The target is YajD, a putative HNH nuclease from Clostridium tagluense, or possibly one domain of it. Its sequence is: MDTKELVQWLSKLMQSNQLVKFYKHPVWRELRADMLEKQNNECQLCKANGLFEAATVGHHVQTVRQHPELALTKSNILCVCGECHYQIHHTIKYKKQLNEEKW

The binder is a nanobody, which starts as: QVQLQESGGGLVQAGGSLRLTCALSERNLNNRAVGWFRQPPGKEREFVASLIWAVDFPHYTDSVKGRFTISRDNAENTLYLQMNSLKTEDTAVYYCAAGGVLALFNGDLFDYWGQGTQVTVSS

Here is the predicted structure of the unmutated complex.
């Protein structure tokens, strides 16, 4: 899927409040699995603190809502554990993204 | 407590380059997000770029993508901002900042700040 198609698709999903369809789509699920493997299936925030936790979420550092063109960009995907993912959204205004990224 | 000291600011013509340097006093920065902010004249301080020290995972505001590069030297505990293709809009006081890793996702969580260095881009 090229960037123009991606932005058009995500814009439509956001206008209809259906962004969950992106997170359930194979194009995202396959990239998420690839990024988990490339990041050794470990939480990168725990790793930065000298700890090991298994990653369960591919977090978009630049949000899909603000940067749909980066939704499938590998360098924008930070693999994190559930607790770190919760803390990110607890300390910021991305609470809706937290529920969507749990896929 | 992290102490931060910026250097490398100055006057440069549009289209030119500058490299900002930030020395950080903390011995182990692996649990830190570090970054650059700027305050243009008469405007609020705004995010420029940041990274997680341990994994070197950089992020940029849209207006500097492709022109600025954030990097760090782990051996020297030094953060850099390479600024290329400078525009008059880049004129600002530039600040180095540090916080816990969650600061990457919430700029309000940068707890430690340098004094700032002036960058002036002339036309």

The site is largely helical. It combines the target's nonpolar Leu45, Ala48, Val61, Leu78 and Ile88 with polar neighbours such as Gln44, Lys47 and Thr91. At the outset, the binder's CDR1 loop meets target Ala48 and Asn49, CDR2 covers Ala48, Val61 and Leu78, and CDR3 stretches from Leu45 to Ile92. Numbering is sequential along each chain, with no antibody scheme. Every structure and outcome here is computed, and none has experimental support.

Each mutant is compared with the baseline, the best design so far. How does binding shift, if at all, with arginine 32 to leucine in CDR1 and proline 58 to threonine in CDR2? Predicted binding shifts upward, and this mutant becomes the baseline. Neither residue 32 steadily touches the target, and Thr58 only grazes target Ser75, which proline did not. Binder Val55 gains contact with target Lys47, so the benefit may be indirect, through loop shape.

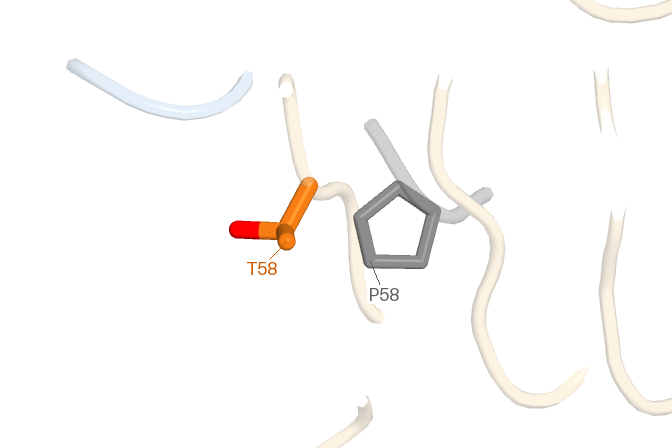
Proline 58 to threonine, old side chain gray and new orange, with no target residue (blue in other close-ups) near enough to draw. The close-ups each come from a single predicted structure, whose polar contacts are dashed; some don't hold up in repeat predictions, and the text doesn't count them.

Do alanine 103 to proline and asparagine 106 to lysine, both in CDR3, damage the interface? Yes, predicted binding suffers badly. Ala103 had no steady contact, while Asn106 lay against target Thr91. The mutant cannot be placed reliably. Proline may distort the loop, or lysine may fit poorly, but we cannot separate the two.

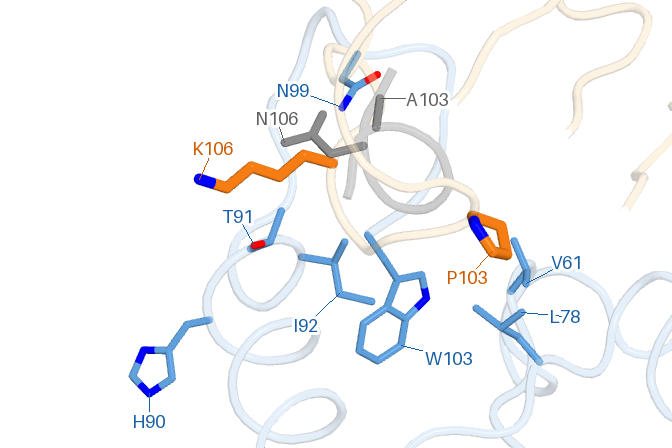
The changes at 103 and 106, overlaid on the earlier pose near target His90, Thr91 and Ile92.

What happens to affinity when valine 101 to leucine and leucine 104 to phenylalanine enter CDR3? Predicted affinity rises sharply, and both changes join the baseline. Leu101 keeps valine's contact with target Leu45 and also reaches Ala48. Phe104 rests against target Val61, which leucine only brushed. Binder Phe105 loses target His59 and Val61, while binder Val55 gains target Gln44. Together, the larger side chains probably cover the nonpolar surface more fully.

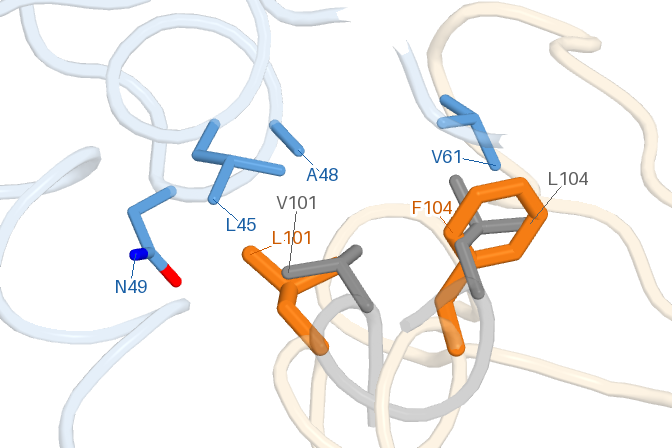
The changes at 101 and 104, with target Leu45, Ala48, Asn49 and Val61.

Is valine 55 to isoleucine in CDR2, with leucine 101 to valine, harmful or helpful? Harmful, by prediction. Ile55 meets target Gln44 and Lys47 just as valine did, but Val101 only skims target Leu45, Ala48 and Asn49, loosening leucine's hold. The shorter reach is a plausible cause, though isoleucine may contribute.

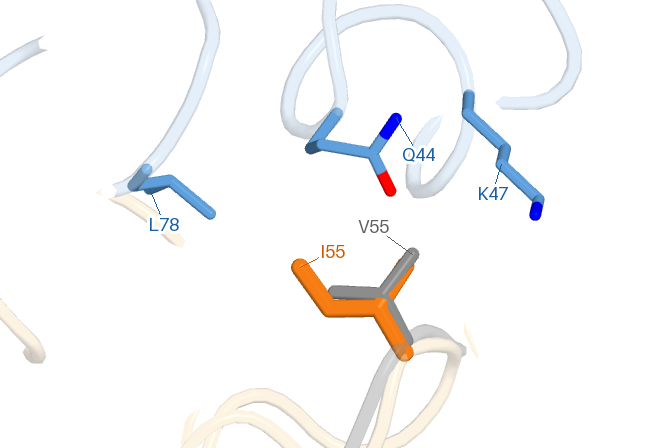
Valine 55 to isoleucine, with target Gln44, Lys47 and Leu78.

Suppose the baseline acquires leucine 101 to valine with glycine 107 to proline in CDR3: which way does binding move? Steeply downward, the prediction says. Val101 keeps target Leu45 but loses Ala48, and neither glycine nor proline at 107 makes steady contact. Binder Val55 also releases target Lys47, and binder His59 releases target Val61. A stiffened loop may compound the shortened side chain.

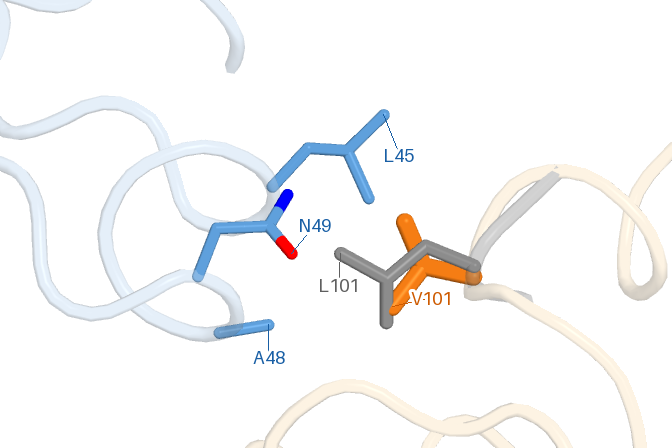
Leucine 101 to valine, with target Leu45, Ala48 and Asn49.

How does binding shift with isoleucine 52 to asparagine in CDR2? Predicted binding shifts far downward. Ile52 lightly touched target Leu45, Ala48 and Leu78, and with asparagine no dependable binding arrangement emerges. Those neighbours are all nonpolar, so an amide probably lacks hydrogen-bond partners there. Even a light contact can matter.

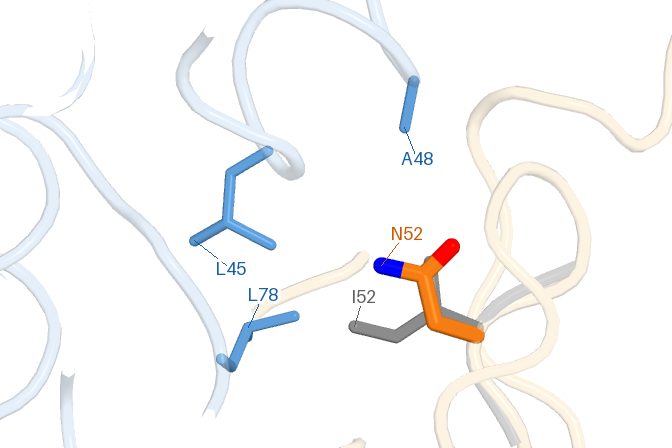
Isoleucine 52 to asparagine, overlaid on the earlier pose with target Leu45, Ala48 and Leu78.

Does phenylalanine 57 to tyrosine in CDR2 damage the interface? Yes, modelled binding suffers severely. Phe57 nestled among target Val61, Ser75, Asn76, Ile77 and Leu78, whereas the mutant's position is uncertain. Tyrosine adds only a hydroxyl, which suggests this niche has no room or no partner for one.

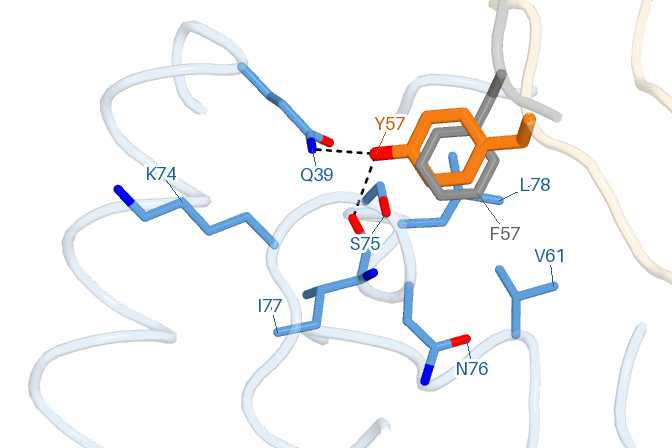
Phenylalanine 57 to tyrosine, with target Val61, Ser75, Asn76, Ile77 and Leu78.

What happens to affinity with phenylalanine 104 to glutamine? Predicted affinity falls sharply. The ring lay on target Val61, but glutamine finds no lasting contact, and binder His59 loses Val61 too. A flexible, polar side chain seems a poor cover for this greasy spot.

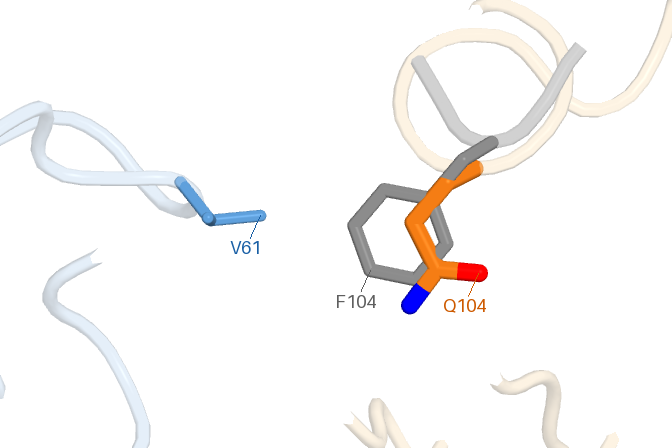
Phenylalanine 104 to glutamine, with target Val61.

Is leucine 109 to aspartate in CDR3 harmful or helpful? Neither: it is predicted to be roughly neutral, and the baseline stands. Leucine grazed target Thr91, and aspartate grazes both Thr91 and Lys95. Opposite charges attract, but this glancing encounter at the rim apparently adds little.

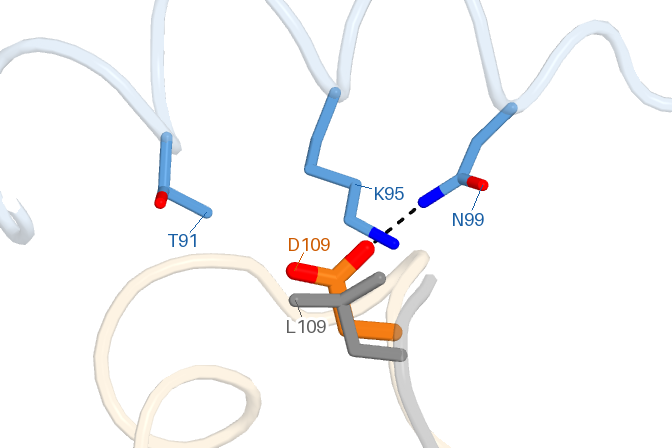
Leucine 109 to aspartate, with target Thr91, Lys95 and Asn99.

If the baseline takes on phenylalanine 105 to tyrosine in CDR3, where does binding go? A long way down, by prediction. Phe105 sat among target Leu45, Leu78, Ile88 and Ile92, and the mutant has no trustworthy placement. A hydroxyl in this hydrocarbon pocket would probably crowd it, or give up water without finding a new partner.

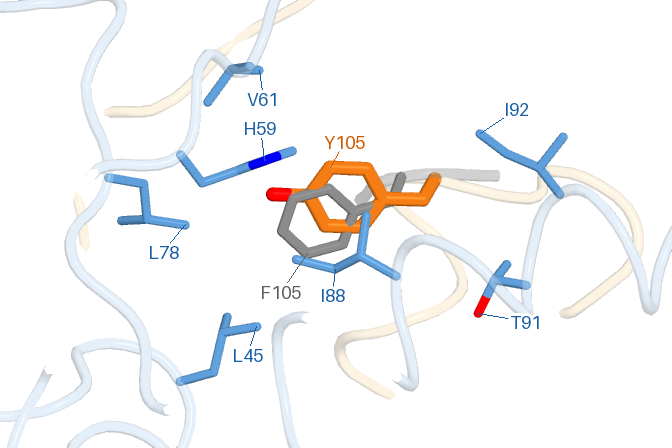
Phenylalanine 105 to tyrosine, with target Leu45, Leu78, Ile88 and Ile92.

How does binding shift with asparagine 31 to aspartate in CDR1 and alanine 54 to leucine in CDR2? The predicted shift is strongly downward. Asn31 brushed target Ala48 and Asn49, and Ala54 sat against Ala48. The mutant's fit is left unresolved. Leucine may be too bulky for that close approach, though the new charge could also be responsible.

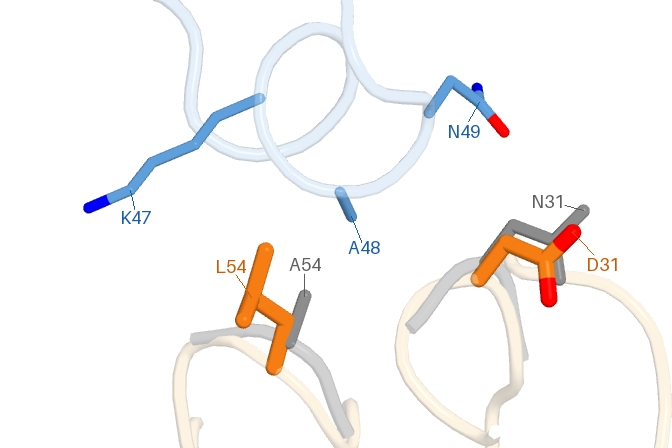
The changes at 31 and 54, overlaid near target Lys47, Ala48 and Asn49.

Does threonine 58 to proline damage the interface? No, predicted binding benefits, and this mutant becomes the baseline. Threonine's faint touch on target Ser75 disappears, and proline makes no steady contact, so the contacts do not explain the gain. Proline may steady the backbone beside binder Phe57. Since this restores the starting residue, the earlier paired gain may have come from Leu32, although CDR3 has changed since.

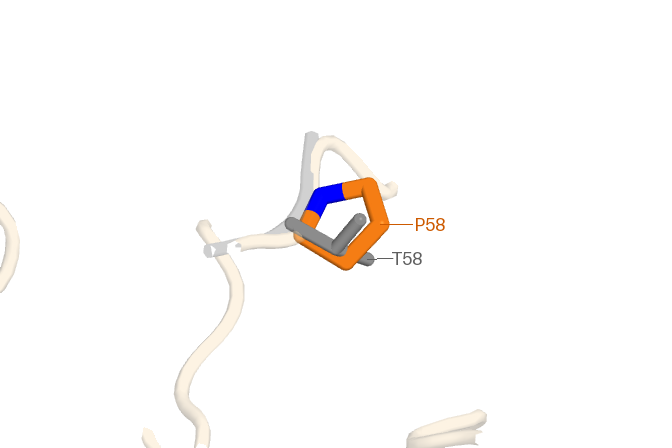
Threonine 58 to proline, with no target residue near enough to draw.

What happens to affinity with alanine 54 to serine? Predicted affinity falls. Both side chains lie against target Ala48, so no contact is lost. The cost probably comes from pressing a hydroxyl against a methyl group that cannot hydrogen-bond with it.

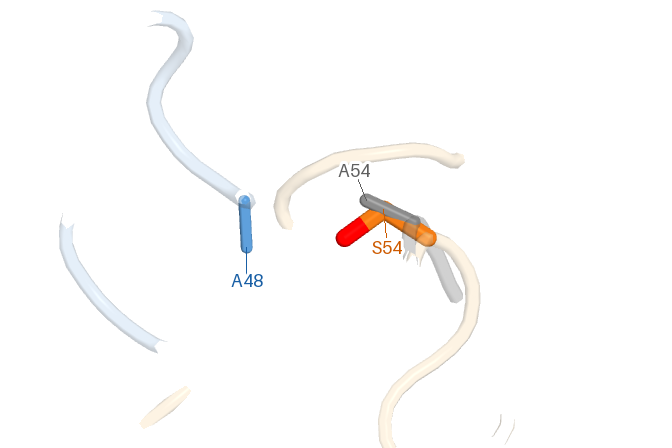
Alanine 54 to serine, with target Ala48.

Is isoleucine 52 to arginine, with phenylalanine 105 to isoleucine, harmful or helpful? Very harmful, according to the prediction. The original residues both met target Leu45 and Leu78, with Phe105 also reaching Ile88, and the mutant finds no convincing seat. Arginine brings charge to a nonpolar patch, and isoleucine may underfill the ring's pocket. Either could suffice.

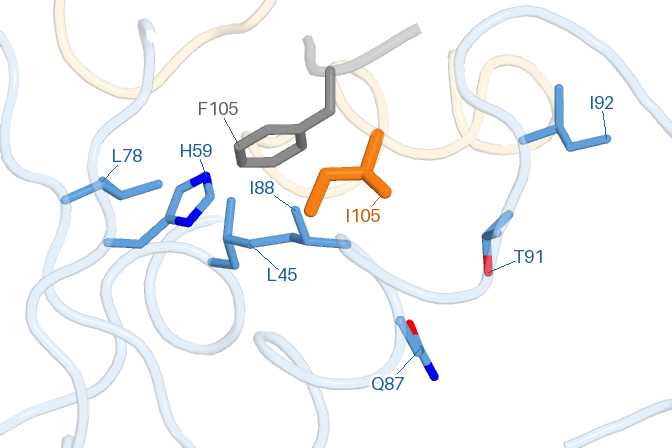
Phenylalanine 105 to isoleucine, with target Leu45, Leu78, Ile88 and Ile92.

Imagine the baseline gains asparagine 30 to tyrosine in CDR1: which way does binding move? Downward, as modelled. Asparagine only brushed target Ala48, whereas tyrosine leans on it and hydrogen-bonds to the backbone of target Lys47. However, binder Leu101 loses target Leu45. The new contacts may come at the expense of a more valuable one.

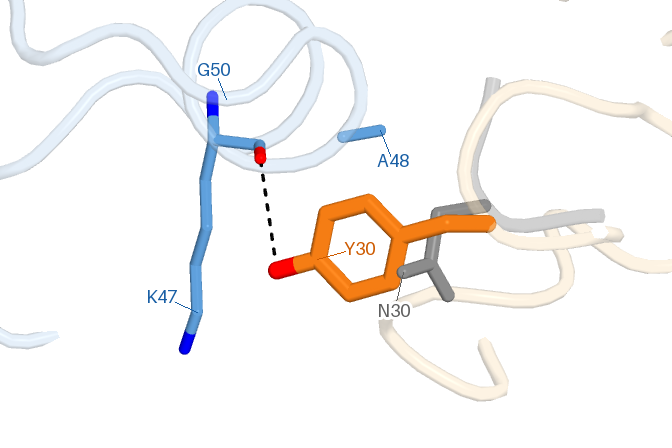
Asparagine 30 to tyrosine, with target Lys47, Ala48 and Gly50.

How does binding shift with leucine 101 to tyrosine? Predicted binding drops steeply. Tyrosine keeps target Leu45 and both touches and hydrogen-bonds to Asn49, but gives up Ala48. The bond evidently fails to compensate, perhaps because a long, flat ring cannot match leucine's fit.

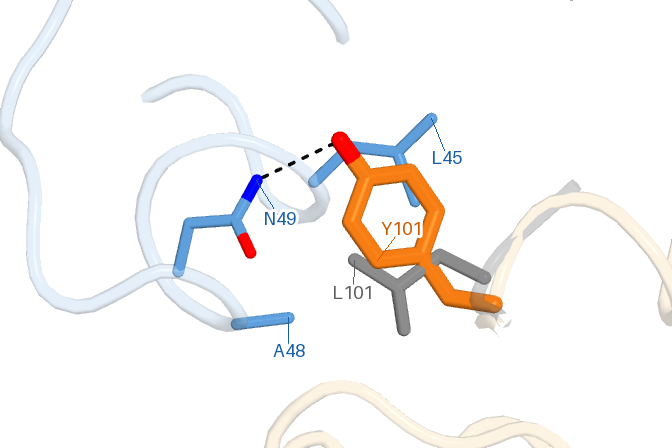
Leucine 101 to tyrosine, with target Leu45, Ala48 and Asn49.

Does leucine 101 to tyrosine, paired with asparagine 106 to glutamine, damage the interface? Yes, predicted binding suffers heavily. Leu101 held target Leu45 and Ala48, while Asn106 rested on target Thr91 and hydrogen-bonded to its backbone. This mutant cannot be positioned with any certainty. Tyrosine was already costly alone, and the longer glutamine may also misplace the amide that made that bond.

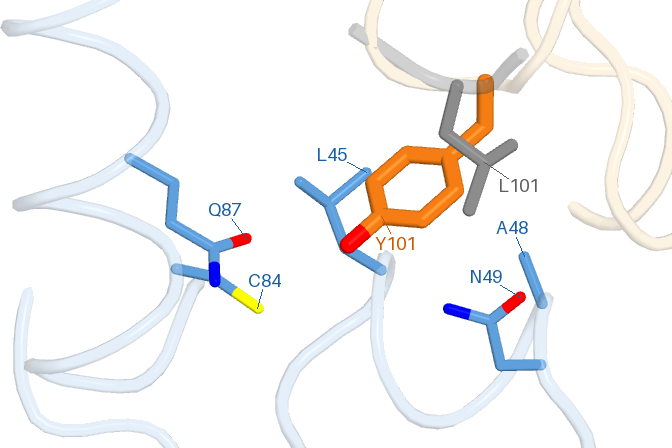
Leucine 101 to tyrosine, overlaid on the earlier pose with target Leu45, Ala48 and Asn49.

The best design overall is the mutant that restored Pro58. It differs from the start by Leu32, Leu101 and Phe104, and is predicted to bind far better, with a confidently modelled interface. Its sequence is: QVQLQESGGGLVQAGGSLRLTCALSERNLNNLAVGWFRQPPGKEREFVASLIWAVDFPHYTDSVKGRFTISRDNAENTLYLQMNSLKTEDTAVYYCAAGGLLAFFNGDLFDYWGQGTQVTVSS

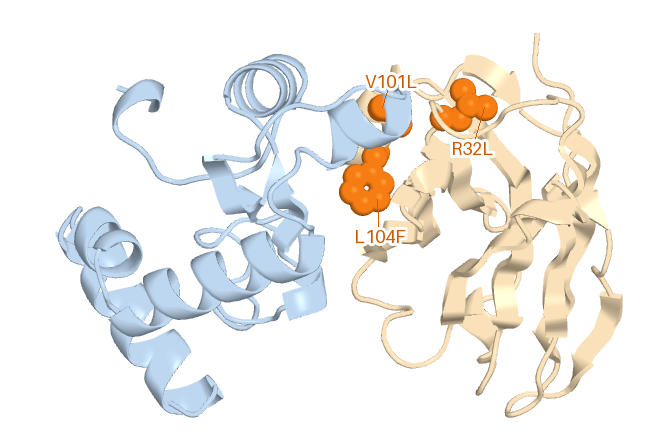
The final complex, with the target pale blue, the binder pale orange and side chains that differ from the start as orange spheres.

So what does this target want? The predictions favor closely fitted nonpolar side chains on CDR2 and CDR3. Binder Phe57 lies against target Val61, Ile77 and Leu78, binder Phe105 against target Leu45, Leu78 and Ile88, and binder Phe104 over target Val61. Around target Leu45 and Ala48, the binder does best with leucine at 101, isoleucine at 52 and a small alanine at 54. At the edges, binder Val55 meets target Gln44 and Lys47, binder Asn106 bonds to the backbone of target Thr91, and framework Lys65 bonds to target Gln62. Proline is preferred at binder position 58, while 109 tolerates a negative charge.

The predictions argue against hydroxyls at binder positions 54, 57 and 105, polar side chains at 52 and 104, and tyrosine at 30 or 101, where a new hydrogen bond comes with a lost nonpolar contact. Prolines at 103 and 107 and replacements for Asn106 also deserve caution, though each was tried only alongside another change.